User: The target is bacterial acyl carrier protein: MTVTANETFAADAVAAHLKQFIVDALFIDMEPAEITDDMLLGTDVGVDSLGFAELLAHLEDEYGISVTDGEFVPDNFATVGRIVALVGRKLAG

The starting nanobody is: EVQLVESGGGLVQAGESLRLSCAASGSLARSYFIGWYRQPPGKQREGVAAILSKGRLFYAESVKGRFAISKANAKNTVYLQMNSLRPEDTAVYYCKVLQGGTYYWGQGTQVTVSS

Predicted structure:
Amino acid sequence: MTVTANETFAADAVAAHLKQFIVDALFIDMEPAEITDDMLLGTDVGVDSLGFAELLAHLEDEYGISVTDGEFVPDNFATVGRIVALVGRKLAG
Amino acid sequence: EVQLVESGGGLVQAGESLRLSCAASGSLARSYFIGWYRQPPGKQREGVAAILSKGRLFYAESVKGRFAISKANAKNTVYLQMNSLRPEDTAVYYCKVLQGGTYYWGQGTQVTVSS
């Protein structure tokens, strides 16, 4: 029998949390449910460079991870889904 | 809990400078995010400048080259140096700090730039 839960990263919960944070902390005029995992945060949602900096700081504080300059790039931060994947990788490492 | 108090606002002429201060009741050394925001008359609050925990600096495009954010940890104070002010910089300016999973806001300080 296996009781190990270290790989049960709750991606859906992280995604929901990020959507709520984006609306509340970054003053985005949307309901959190309107932000899909695939929407472009810059162009579709309206997050600016300060907003991405705030997202970065939030992730580091909330999840205790350290995001490098090489990781703070559009490939990792363009959508909620990509951010959730980054958080999962950093927590696993 | 962190309490934040902004100061240094006022009425100035276009082209002049102001330095805003945000004094914190506790240490800023471990803050994940320290930022200045502003709310122009009749508009939503917008980000101006930020310092992240690793010392990275971010600026809104409209203030790059004119504004500078800095932090003095020994004084638990963050500053916003505002040079070459324009009438469109008129706003209430707020500081915001992320520490211990919680965001803290100051009460704001009014900056008015006349032409």

Advisor: All structures and outcomes here are computed predictions, with no experiment to confirm them.

User: Is the Y32F mutant predicted to bind less or more avidly than the starting nanobody?

Advisor: About equally avidly. Both rings rest against target E60 and D61, so the hydroxyl on this CDR1 residue seems dispensable. The parent sequence changes only when a mutant improves on it, so Y32 stays.

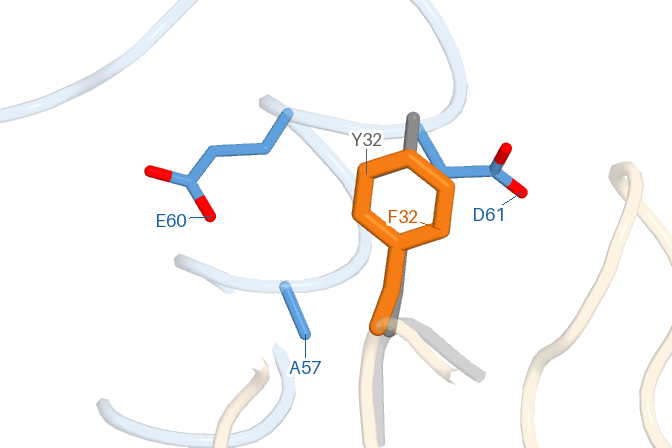
Y32F beside target A57, E60 and D61, with the old side chain gray, the new one orange and target residues blue. The close-ups each come from a single predicted structure, whose polar contacts are dashed; a bond that most other predictions lack is treated as absent in the text.

User: Label Y32I as a predicted gain, loss or neutral for binding.

Advisor: Neutral. Isoleucine keeps target D61 and trades E60 for A57, suggesting that a nonaromatic hydrophobic side chain also serves.

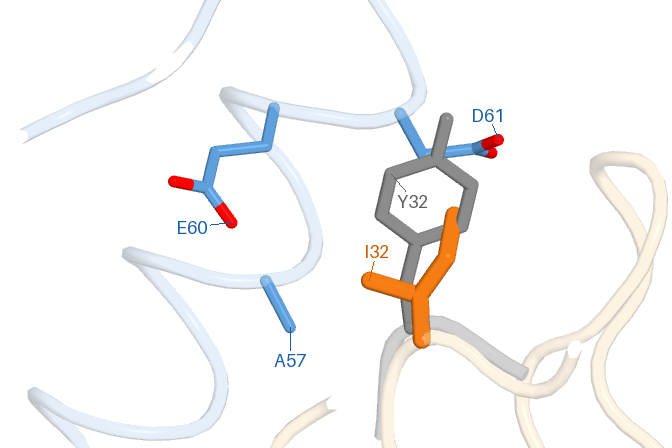
Y32I beside target A57, E60 and D61.

User: Is Y103T predicted to be the better binder?

Advisor: No, comparable. This CDR3 position gives up target F21 and E54, while binder Y32 leaves target E60 and binder L98 leaves target A57. Those contacts appear to be expendable here.

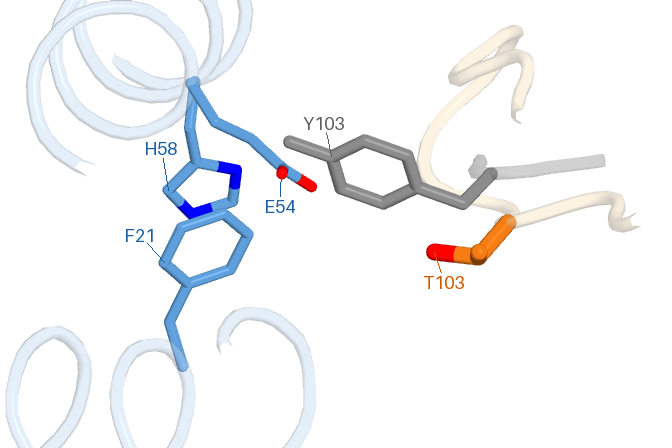
Y103T with target F21, E54 and H58.

User: What's the verdict on T102K?

Advisor: Neutral, with predicted binding about unchanged. The CDR3 threonine only grazes target D61, and lysine finds no lasting partner.

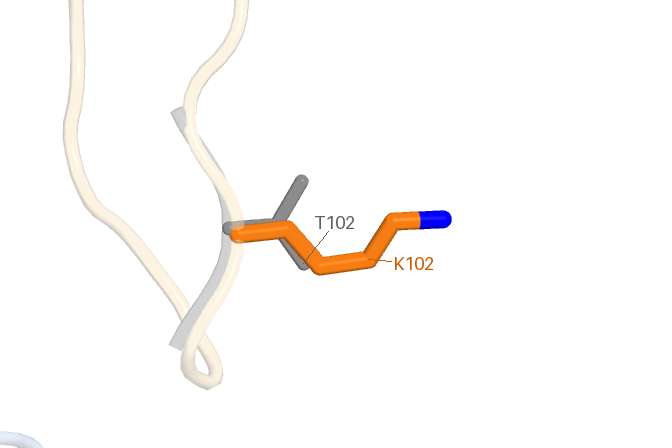
T102K, with no target residue near enough to draw.

User: Can F33W be regarded as beneficial for engaging the target?

Advisor: Yes, it is predicted to help, and it joins the parent sequence. In CDR1, tryptophan keeps target A53, E54 and A57 and adds L50, probably because its larger ring covers more of the helix. Binder Y37 and Q44 also gain target F27, though binder L98 and Y103 lose target A57 and E54, respectively.

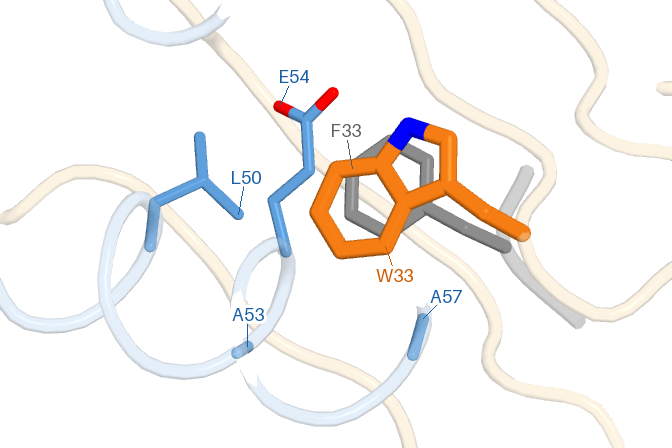
F33W against target L50, A53, E54 and A57.

User: Is the mutant with L52D and G100Q stronger or weaker than the parent sequence?

Advisor: Stronger, as modelled, and both swaps carry forward. CDR2 position 52 stops packing against target A53 and L56, while CDR3 position 100 still only brushes target D61. Binder K54 gains a salt bridge to target D69, binder Y103 gains a hydrogen bond to target H58, and binder F58 loses target F72. The benefit may be indirect, and neither swap can be credited alone.

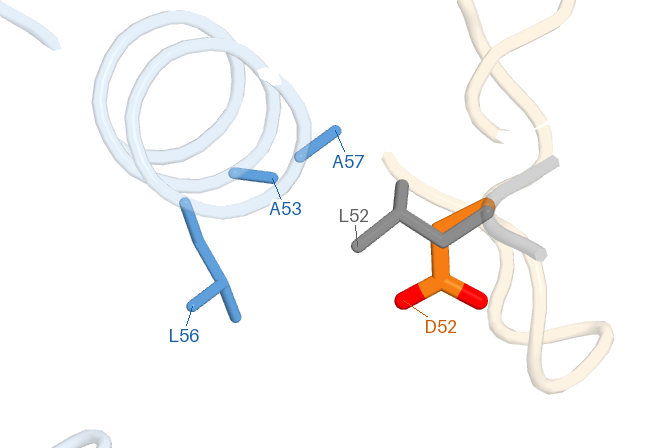
L52D near target A53, L56 and A57.

User: Does Y32Q bind less or more avidly than the parent sequence?

Advisor: Far less avidly, by prediction. Glutamine hydrogen-bonds to target D61 but leaves E60. Binder Y37, F58 and Y103 also lose their respective contacts with target F27, L50 and H58. A neutral amide may be a poor substitute for the packing that hydrophobic side chains offer here.

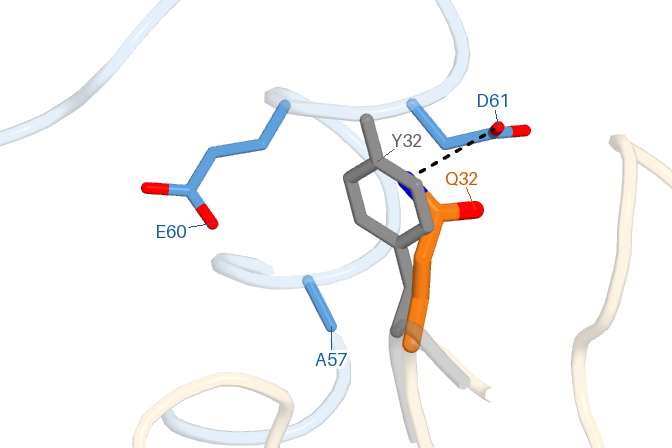
Y32Q beside target A57, E60 and D61.

User: Label K54N as gain, loss or neutral.

Advisor: Neutral in the prediction. This CDR2 position loses its salt bridge to target D69 and its hydrogen bond to the V67 backbone, and binder F58 leaves target L50. Such polar links may add little when water competes for them.

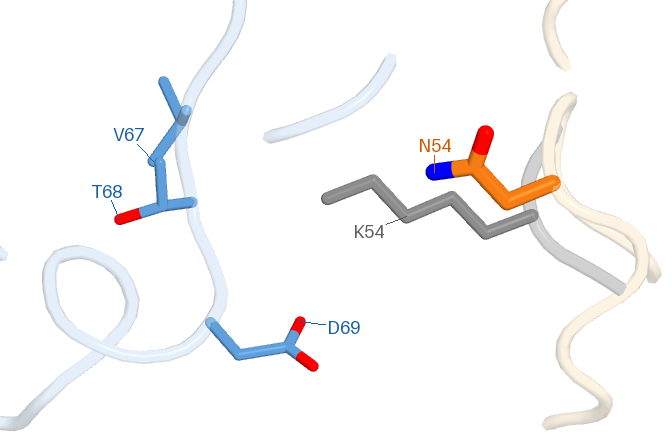
K54N near target V67, T68 and D69.

User: Is L98F predicted to be the better binder?

Advisor: No, worse. The CDR3 phenylalanine keeps target D61 and adds H58, but binder Y103 loses its hydrogen bond to that histidine, and binder K54 switches from target D69 to E60. The ring may crowd its neighbors.

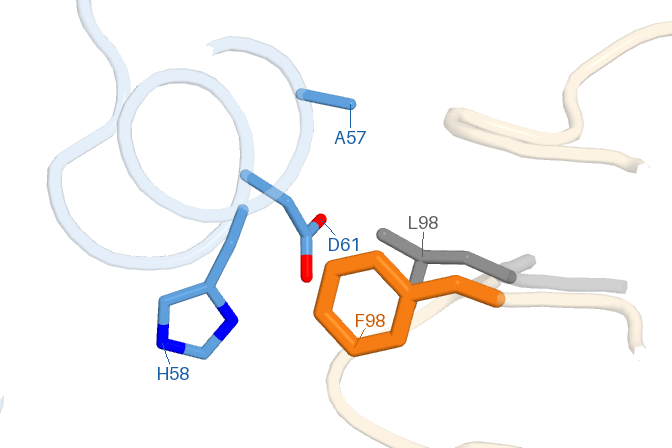
L98F with target A57, H58 and D61.

User: What's the verdict on G101S?

Advisor: Neutral, with no real change in expected binding. This CDR3 position hydrogen-bonds to target D61 through its backbone, which serine still does. Binder F58 and Y103 lose target L50 and H58 at no apparent cost.

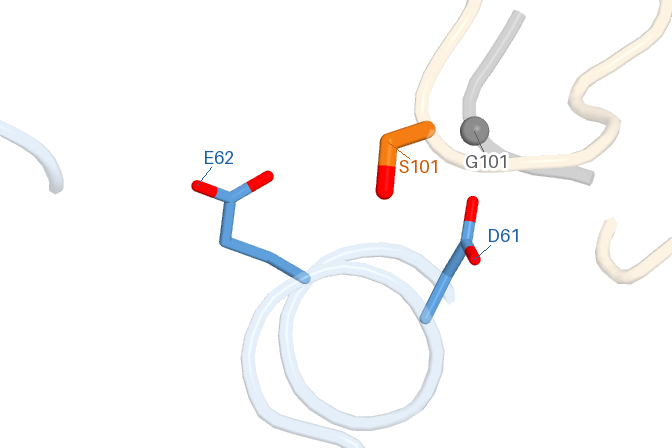
G101S beside target D61 and E62.

User: Can A50D be regarded as beneficial?

Advisor: No, it is predicted to be highly detrimental. The CDR2 alanine lies just within reach of target L50, and the mutant cannot be placed reliably on the target. A negative charge probably sits badly near that leucine and the target's acidic E54.

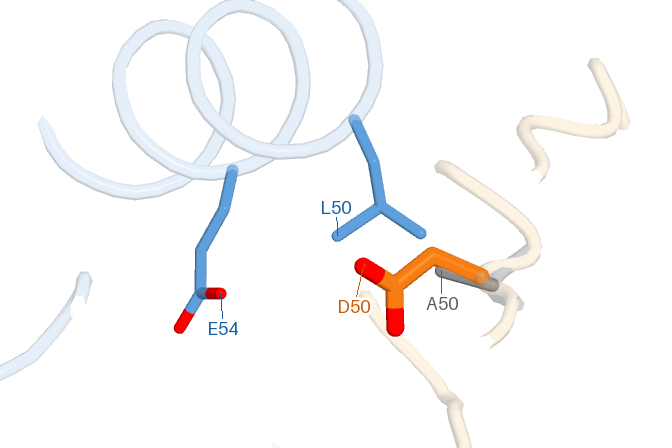
A50D laid onto the parent sequence's pose, with target L50 and E54.

User: Is W33F a stronger or weaker binder than the parent sequence?

Advisor: Weaker, as computed. The smaller ring keeps target A53, E54 and A57 but loses L50. Amid other shifts, binder F58 and L98 regain target F72 and A57 without making up the difference, which supports the value of tryptophan's reach.

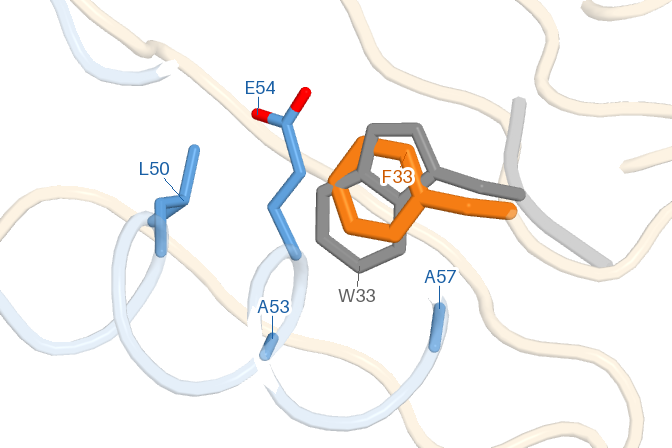
W33F against target L50, A53, E54 and A57.

User: Would W33K bind less or more avidly?

Advisor: Far less avidly, the prediction says. Tryptophan covers target L50, A53, E54 and A57, whereas lysine yields no trustworthy arrangement of the complex. A flexible, charged chain presumably cannot replace a broad ring on this mostly nonpolar patch.

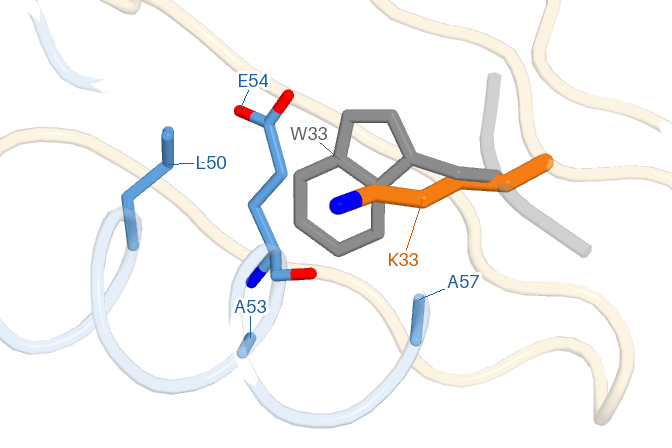
W33K laid onto the parent sequence's pose, with target L50, A53, E54 and A57.

User: Is S53H a gain, a loss or neutral?

Advisor: Neutral, as modelled. Serine and histidine both merely skim target E60, so this CDR2 position seems peripheral.

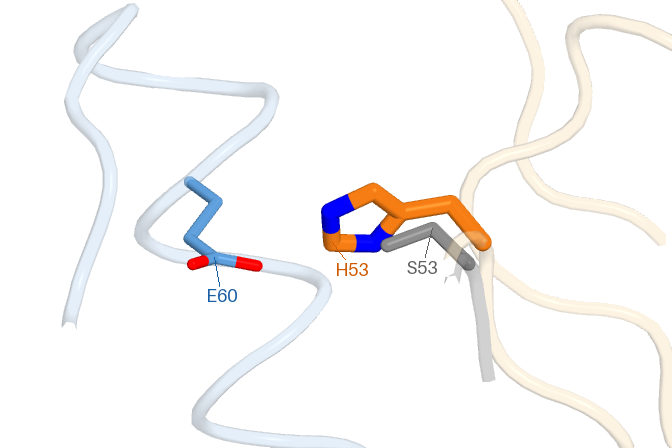
S53H near target E60.

User: Is G101N predicted to bind better?

Advisor: No, comparably. Asparagine preserves the backbone bond to target D61 and adds packing and a hydrogen bond with E62. Binder F58 and Y103 lose target L50 and H58, and the new contacts bring no net benefit.

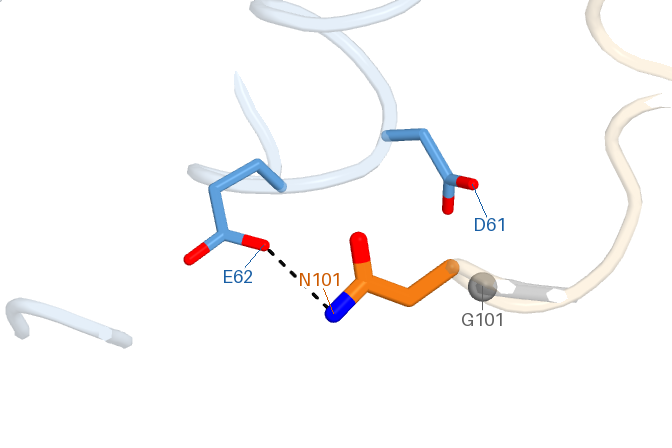
G101N beside target D61 and E62.

User: What's the verdict on Y103A?

Advisor: Neutral for predicted binding. The hydrogen bond to target H58 goes, but binder Y32 shifts from target E60 to A57 and H58, possibly compensating. Binder K54 also releases target V67 and D69. As with threonine, removing this ring is tolerated.

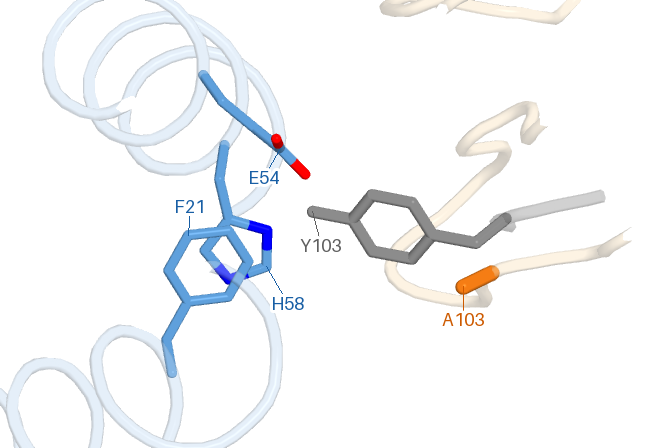
Y103A with target F21, E54 and H58.

User: Can Y32R be regarded as beneficial?

Advisor: Yes, predicted binding improves, and the swap enters the parent sequence. Arginine gives up target E60 but still lies against D61 and now forms a salt bridge with it. Its long chain plausibly supplies packing, as tyrosine, phenylalanine and isoleucine do, along with a complementary charge that glutamine lacks.

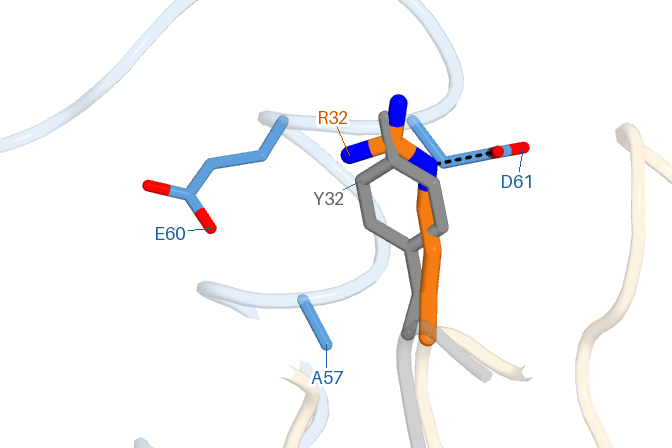
Y32R beside target A57, E60 and D61.

User: Is the mutant with W33F and Y103Q stronger or weaker?

Advisor: Much weaker, by prediction. Binder F33 loses target L50. Binder Q103 only grazes target F21 and A25, where tyrosine packs against F21 and bonds to H58. Binder L98 also moves from target D61 to A57. W33F hurts by itself in the previous parent sequence, so it probably contributes, but Y103Q is never tested alone.

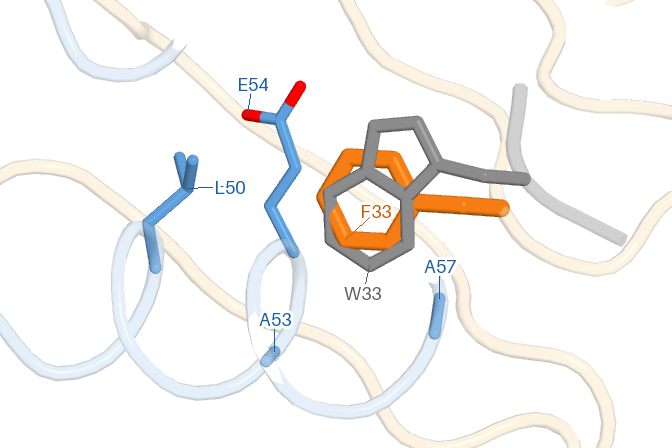
W33F against target L50, A53, E54 and A57.

User: Does the mutant with L98I and G101P bind less or more avidly?

Advisor: Far less avidly, as computed. Leucine's packing against target D61 gives way to glancing contact with E54 and D61. Proline has no backbone NH to donate, and the hydrogen bond from position 101 to target D61 disappears. Binder Q100 settles against that aspartate without rescuing the mutant. Either swap, or both, could be responsible.

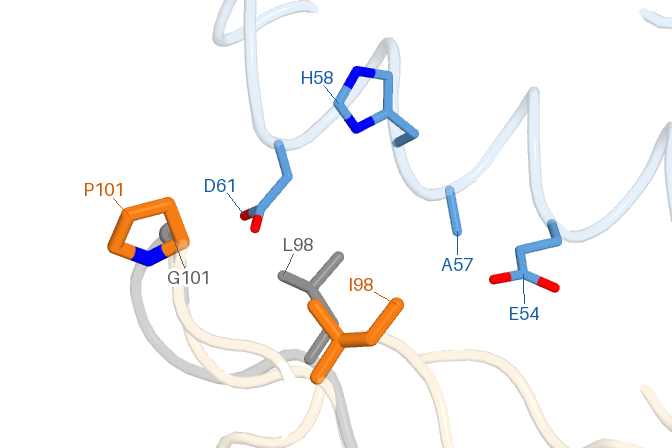
L98I and G101P with target E54, A57, H58 and D61.

User: Which design comes out best overall?

Advisor: The one carrying Y32R, F33W, L52D and G100Q, which is predicted to bind far better than the start.

Its sequence is: EVQLVESGGGLVQAGESLRLSCAASGSLARSRWIGWYRQPPGKQREGVAAIDSKGRLFYAESVKGRFAISKANAKNTVYLQMNSLRPEDTAVYYCKVLQQGTYYWGQGTQVTVSS

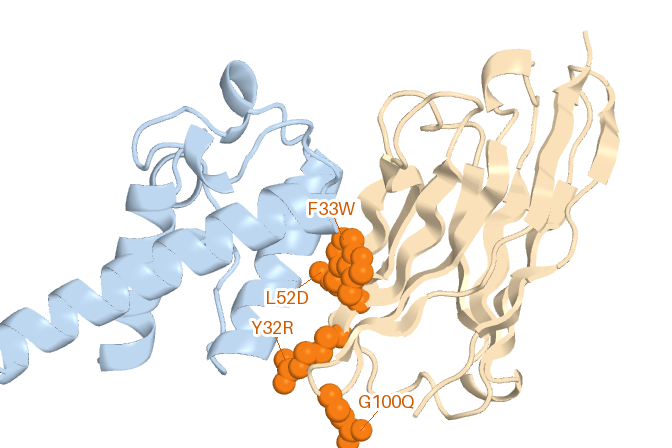
The whole final complex, with the target pale blue, the binder pale orange and side chains that differ from the start as orange spheres.

User: What does this target want from a binder?

Advisor: The predictions favor a broad aromatic side chain at binder position 33, with tryptophan covering target L50, A53, E54 and A57. They also favor surrounding target D61 with a positive arginine at 32, leucine at 98 and a backbone able to hydrogen-bond at 101, where glycine, serine and asparagine all serve. Binder D52 and Q100 are favored as a pair.

Other contacts in the final model are never tested by a swap. Binder Y37, R45 and W105 gather around target F27, binder Y37 and K96 bond to target E54, binder R56 pairs with target D69, and binder F58 covers target L50 and A53.

Binder positions 53, 54, 102 and 103 tolerate the single swaps tried. The predictions argue against glutamine at 32, phenylalanine or especially lysine at 33, aspartate at 50 and phenylalanine at 98, and against combining W33F with Y103Q or L98I with G101P.